Reading the interface of a minibinder for an ester cyclase

The starting design is an 82-residue helical minibinder set against an ester cyclase. All structures and binding outcomes here come from computation, and none from measurement.

Target sequence: MSGNAHEEVVRQIIERAFNGGDLSAVDELLQPEAVDHQEAPGANFPTHLKQVISMLRTAFPDLHFEIQHLMSSGDVVAMNSVMTGTHLGPFRDLPPSGRQIQVRHMHFVRVVDGRGDDLWHLWDMPGLLRQLAPARSAEPAA

Starting design: MSKKKKEEFKKLLELFKSMLQDFLEAGIDPKDEQIKAMIKFFRQLEQHYSKEKDPELKELIKELKEIVEKLEEKLEEKEKKR

Structure prediction before any mutation:
């Protein structure tokens, strides 16, 4: 009964690091040489992930990932979650807008010896950018 | 794989399809590595389930393949247009 052991690794990363801000969970729950196949090659993934989490929590201090579906097949965990938050800090080159966001995420994580070793993920960046775009109607001419 | 796990996997594949379709409609930034990574991951999924007999899973994988092929084509077009 324990495809759940692999799922628990992923759940703990979400709950402790993303939702709780405990970045030490990244070092505990990822292999030191783990790879994020979505991010730029050559980066150290555990270090980069901590930077991403910090950036997200700065932009959205109430950041929360709510897990919708979580399952494993062999050593790969598949997860769908919804990231929510309020845009209260800068995000990339966008100043805070005060808007609430909902962003769908998918994560696929290969787990080796109780730690994540490979990550593939997809997040709804087009939807996030639409949610953060200013509402622009026709500008007053004069 | 248990019946419950297959059902949950189908829901994840439906969402995966929906998200890739959103990217196809929104346009692809050629610097966006997440689409490239998802295409590679889809190829691993396709191979892993190449002998799958569940007709609903087979249809979902086929639908995903069609979207992935369109995404690959658009990425190649944008990388060549400079």
């Amino acid at each position: 009964m324990s495809g759940n052991a692999h799922e628990e690794v992923v759940r703990q990363i979400i709950e402790r690091a993303f939702n709780g801000g405990d970045l030490s969970a990244v070092d505990e729950l990822l292999q030191p040489e783990a790879v994020d196949h979505q991010e730029a090659p050559g980066a150290n993934f555990p270090t980069h992930l901590k930077q991403v989490i910090s950036m997200l929590r700065t932009a959205f201090p109430d950041l929360h990932f709510e897990i919708q579906h979580l399952m494993s097949s062999g050593d790969v965990v598949a997860m769908n979650s919804v990231m929510t938050g309020t845009h209260l800090g800068p995000f990339r080159d966008l100043p805070p807008s005060g808007r609430q966001i909902q962003v769908r995420h998918m994560h696929f994580v290969r787990v080796v010896d109780g730690r994540g070793d490979d990550l593939w993920h997809l997040w709804d960046m087009p939807g996030l950018l639409r949610q953060l775009a200013p509402a622009r109607s026709a500008e007053p001419a004069a | 794989m248990s019946k419950k796990k297959k059902e949950e996997f189908k829901k994840l594949l439906e969402l995966f399809k929906s998200m890739l379709q959103d990217f196809l409609e929104a346009g692809i930034d050629p610097k966006d590595e997440q689409i490239k990574a998802m295409i590679k991951f889809f190829r691993q999924l396709e191979q892993h389930y190449s002998k799958e007999k569940d007709p609903e899973l087979k249809e979902l994988i086929k639908e995903l393949k069609e979207i992935v092929e369109k995404l690959e084509e658009k990425l190649e077009e944008k990388e060549k247009k400079r």

Two binder helices lie across the target's strands. On the first, L12, L15, F16 and M19 cover a patch including target M71, M106 and L122, while K5 and D22 form salt bridges with target E7 and R104. On the second, Q34, M38 and F41 reach target F108 and the stretch from W120 to W123. Each variant is compared with the working design, the best so far. Mutations always refer to the binder.

What do F23L and D32N, written F23→L and D32→N, do together? Predicted affinity is about level, so neither is kept. The smaller leucine still meets target L122 but gives up M125 and P126, and N32 loses a faint touch on M125. These edge contacts may count for little.

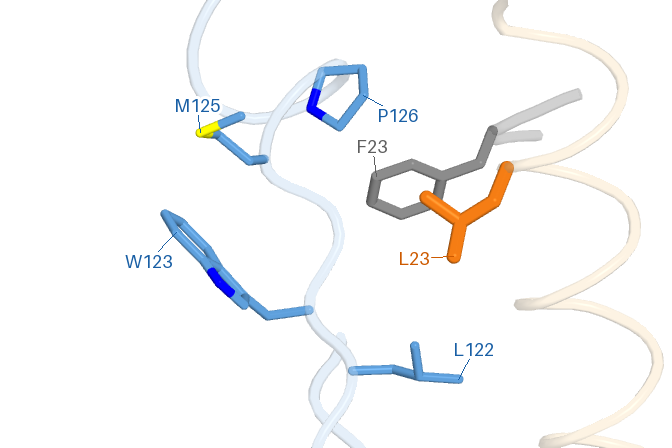
F23→L near target L122, M125 and P126, with the old side chain gray, the new one orange and target residues blue. In every panel, a dashed line is a polar contact in that particular model; the text goes by what most predictions agree on, which may be fewer bonds.

How about M19→Q with D22→G? The variant comes out behind in the prediction. The pair removes a methionine lying against target M106, L122 and W123, along with the salt bridge to R104. The variant cannot be placed reliably, and either mutation could be responsible.

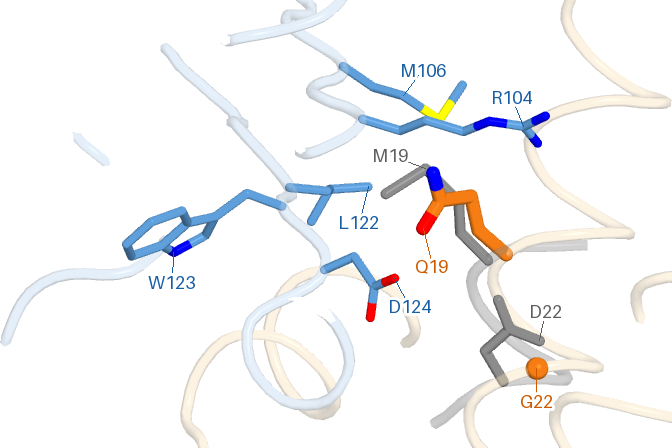
M19→Q and D22→G near target R104, M106 and L122.

What follows from K5→T, early in the first helix? It is predicted to strengthen binding and joins the working design. The salt bridge to target E7 goes, and threonine only grazes M71 and S72. Binder E8 also loses a hydrogen bond to target L70's backbone. These contacts do not explain the gain.

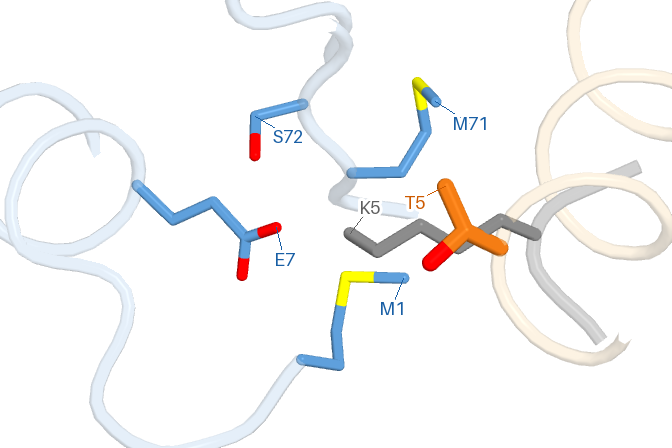
K5→T near target E7, M71 and S72.

Does K40→I, on the second helix, change anything? Predicted binding is weaker. The lysine has no lasting contact with the target and the variant's placement is uncertain, so the cause is unclear.

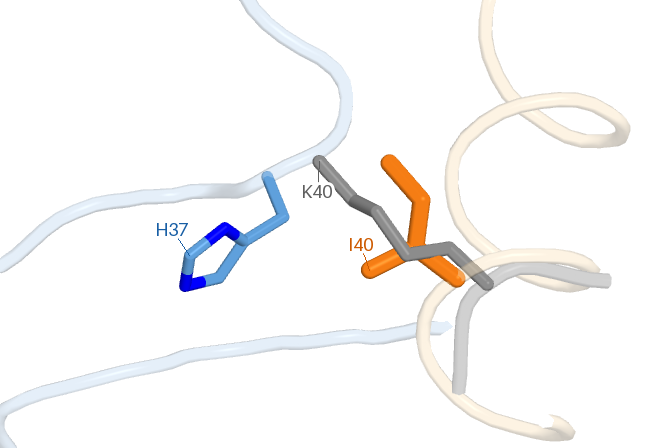
K40→I near target H37.

What happens with D22→T? Predicted affinity falls. Aspartate pairs with the positive charge of target R104, whereas neutral threonine merely brushes R104 and D124. The missing salt bridge is the likely cost.

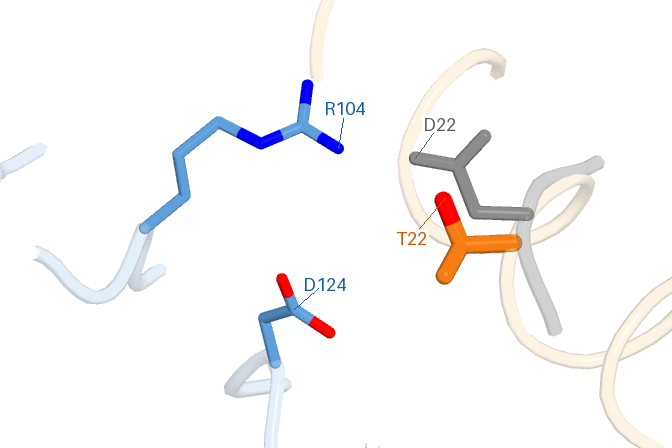
D22→T near target R104 and D124.

And Q34→E? This variant comes out far behind in the prediction, with no dependable pose. Glutamine rests against target Q38 and L122 and hydrogen-bonds to W123, including its backbone. Glutamate is similar in shape, but it lacks the amide's hydrogen donor and adds a charge, which may be costly in this spot.

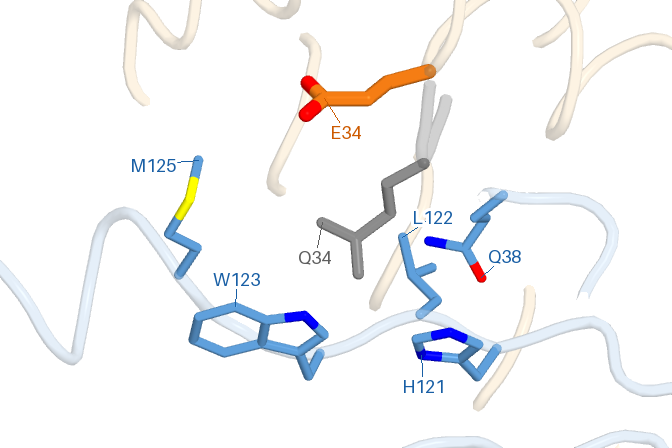
Q34→E near target Q38, L122 and W123, with the variant laid onto the earlier design's pose.

How does L12→F fare? It is predicted to weaken binding. Leucine sits among target H69, M71, A78, N80 and M106. The larger ring may not fit as the binder currently lies, though the modelled pose is too uncertain to tell.

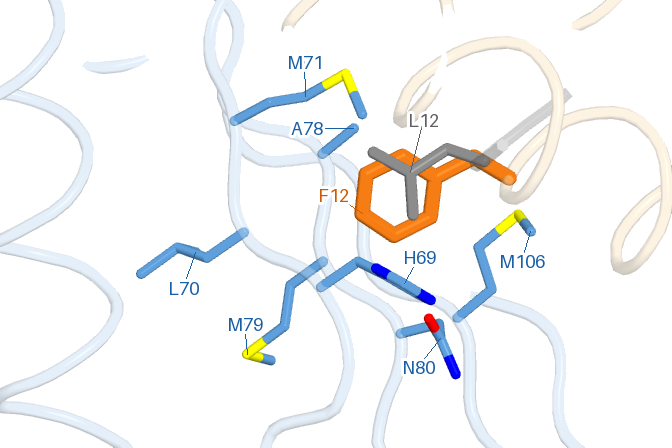
L12→F near target M71, A78 and M106.

What does M38→H do? Predicted binding is weaker. Histidine hydrogen-bonds to target Q38 and the H121 backbone, but loses methionine's contact with W120, and binder Q34 loses its bond to the target's W123 backbone. The new polar bonds apparently fail to make up for these losses.

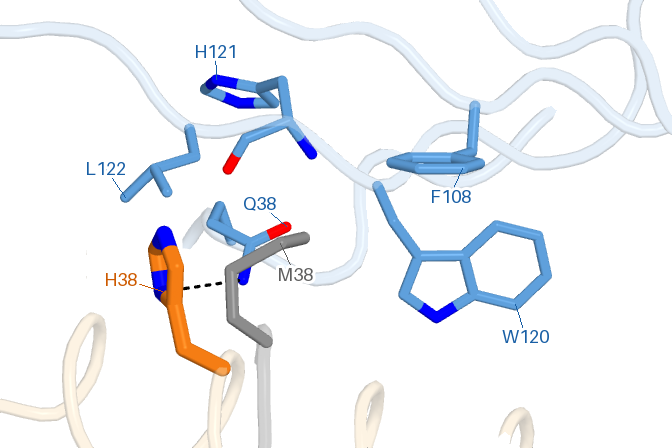
M38→H near target Q38, W120 and H121.

Does S18→D make a difference? Predicted affinity hardly moves, and serine stays. Its hydrogen bond to target R104 gives way to a glancing contact, so placing an acid near the arginine yields no new salt bridge here.

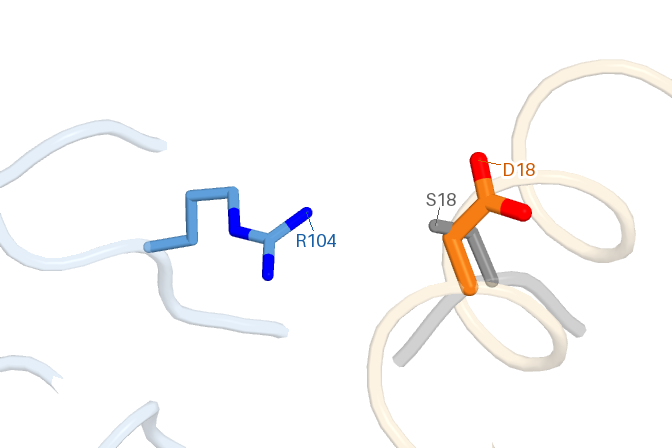
S18→D beside target R104.

What about L12→F together with Y49→F? The variant comes out far ahead in the prediction, and both mutations enter the working design. F12 leaves target H69 and N80 and rests on M71, A78, M79 and M106. F49 lacks the hydroxyl that bonded to target S73. The binder shifts, bringing its M1 and F9 against S73. Since L12→F alone fell behind, losing that bond may free the binder to accommodate the ring, but Y49→F is not tested alone.

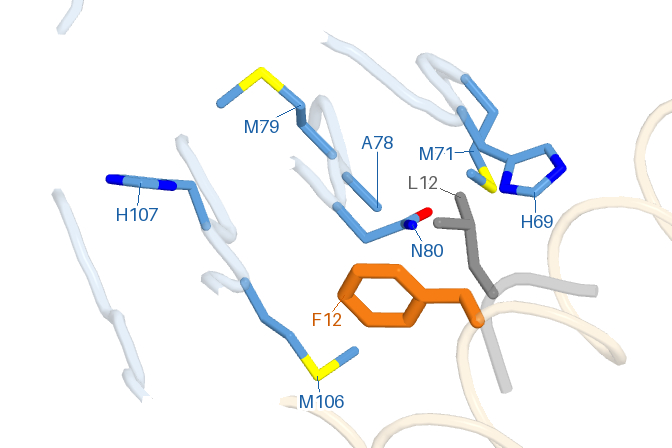
L12→F near target M71, A78, M79 and M106.

What comes of E8→W? Predicted affinity falls sharply. Glutamate touches target M71, and tryptophan adds H69 and A78. However, binder F9 loses A78, and binder M1 and K11 lose their contacts with target S73 and H69. The bulky ring seems to displace its neighbors.

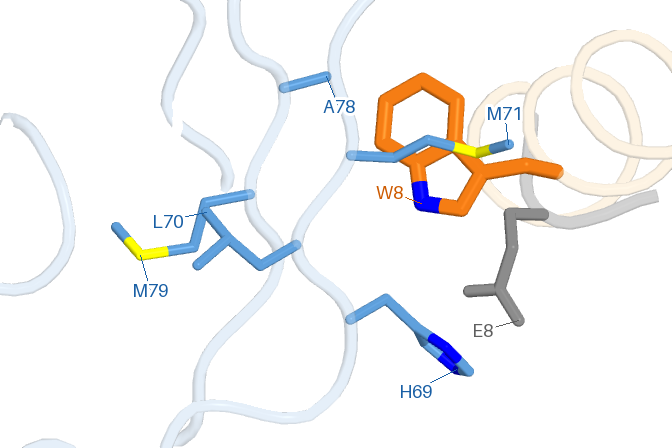
E8→W near target H69, M71 and A78.

How do S18→L and Q44→L fare as a pair? They come out behind in the prediction. L18 cannot make serine's hydrogen bond to target R104, and L44 keeps W120 but loses F108. Binder D22 also switches its salt bridge from target R104 to R130. The two mutations' effects cannot be separated.

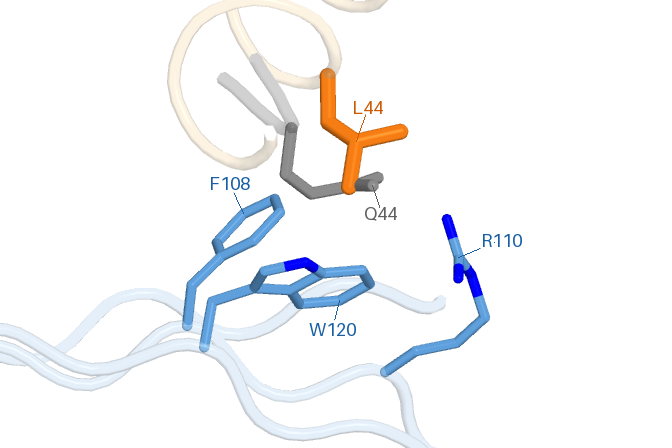
Q44→L near target F108 and W120.

What is the effect of D22→Y? Predicted binding is much weaker, and the binder has no reliable placement. Like threonine, tyrosine cannot form the salt bridge to target R104, and its bulk may add to the cost.

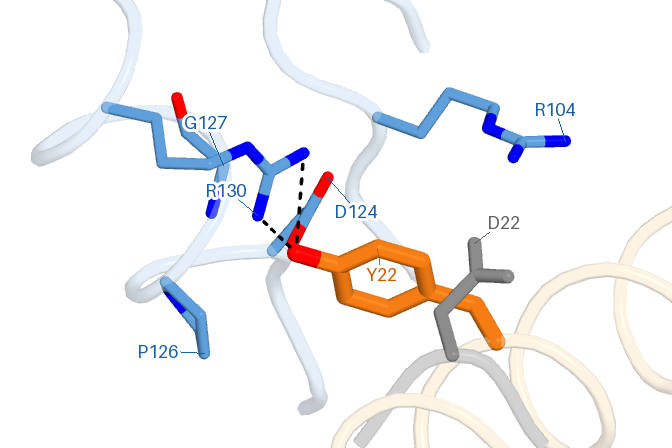
D22→Y near target R104, D124 and R130.

And K11→E with A37→T? Together they are predicted to weaken binding greatly. E11 adds a hydrogen bond to target H69, while T37 trades alanine's backbone bond to target Q38 for one to H37 and reaches W120. The binder shifts, and its M1 and F9 leave target S73. That movement may outweigh the new bonds, though neither mutation can be singled out.

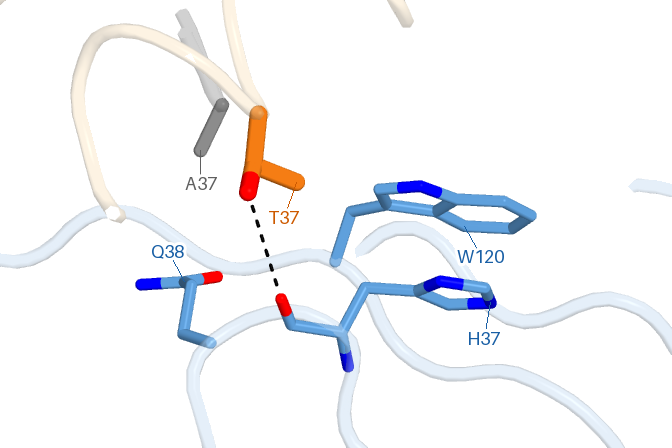
A37→T near target H37, Q38 and W120, with the old binder laid onto the new pose.

What does K40→I do in the present working design? Predicted affinity rises, and the mutation is kept. Here lysine hydrogen-bonds to the backbone of target H37, and isoleucine instead leans against Q38. The same mutation fell behind before L12→F and Y49→F, so its value probably depends on the shifted pose.

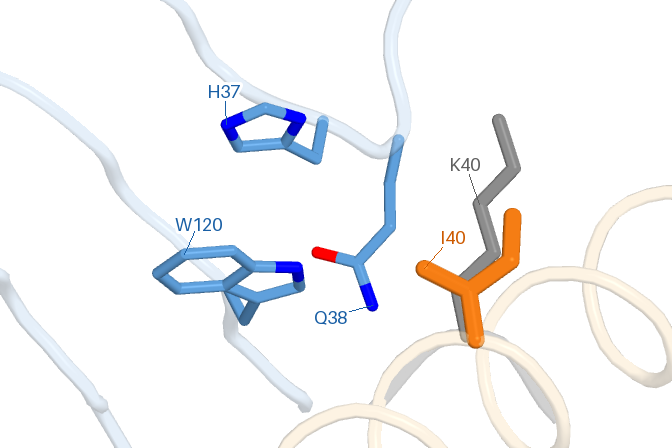
K40→I near target H37, Q38 and W120.

How does F9→L turn out? It finishes far behind in the prediction. Phenylalanine spans target M71, S72, S73 and A78, but leucine only skims M71. The binder moves, and its I40 loses target Q38, suggesting that the broad ring helps hold both helices in place.

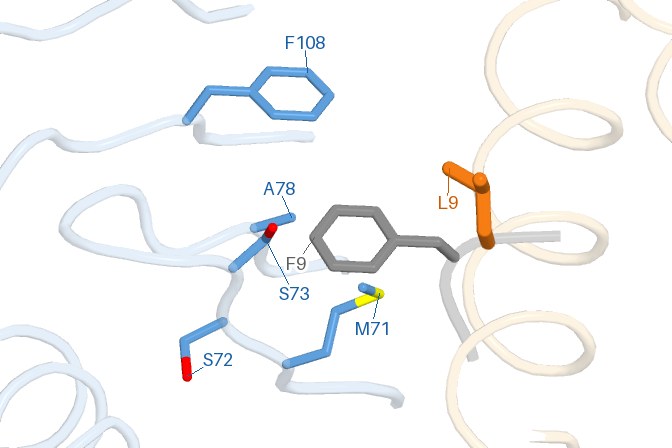
F9→L near target M71, S73 and A78.

What about F41→M? Predicted affinity drops steeply. Methionine retains target M106, F108 and W120 but misses H121 and L122. A flexible chain probably fills this partly aromatic site less well than a flat ring.

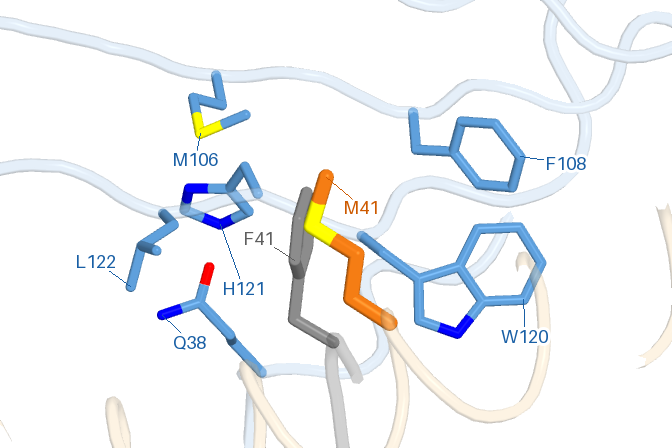
F41→M near target F108, W120, H121 and L122.

What does M19→Q do on its own? Predicted binding is far weaker. Methionine nestles against target M106 and W123, whereas glutamine makes only slight contact with M106, L122 and D124, and binder F12 loses target M71. A polar amide appears to suit this greasy patch poorly, consistent with the earlier double variant.

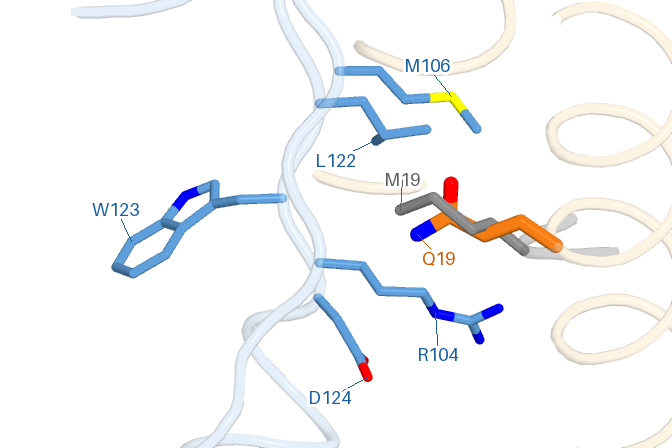
M19→Q near target M106, L122 and W123.

The best design overall carries K5→T, L12→F, Y49→F and K40→I. It comes out far ahead of the start in the prediction, and its interface is modelled with confidence.

Final design: MSKKTKEEFKKFLELFKSMLQDFLEAGIDPKDEQIKAMIIFFRQLEQHFSKEKDPELKELIKELKEIVEKLEEKLEEKEKKR

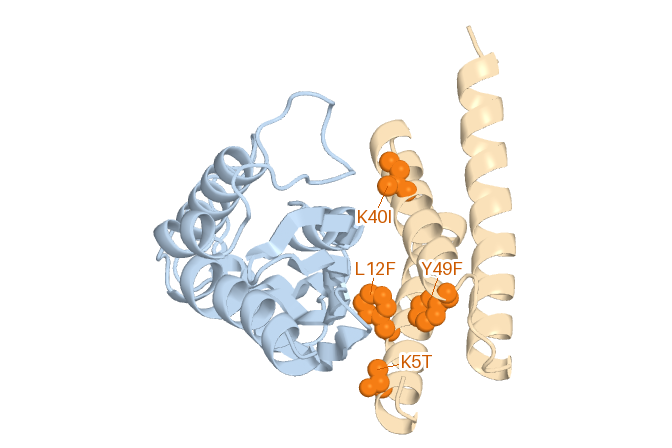
The final complex, with the target pale blue, the binder pale orange and side chains that differ from the start as orange spheres.

Against this target, the predictions favor a nonpolar core: binder F9 and F12 over target M71 and A78, M19 against M106 and W123, and F41 beside F108 and W120. F12 is favored only alongside F49, and I40 only once both are present. Around the core, they favor aspartate at 22 for target R104, glutamine over glutamate at 34, methionine over histidine at 38 and threonine over lysine at 5. They disfavor shrinking F9, replacing the ring at 41 with methionine, making position 19 polar and putting bulky aromatics at 8 or 22. Extra hydrogen bonds bring no predicted benefit in the variants where they come at the expense of existing packing.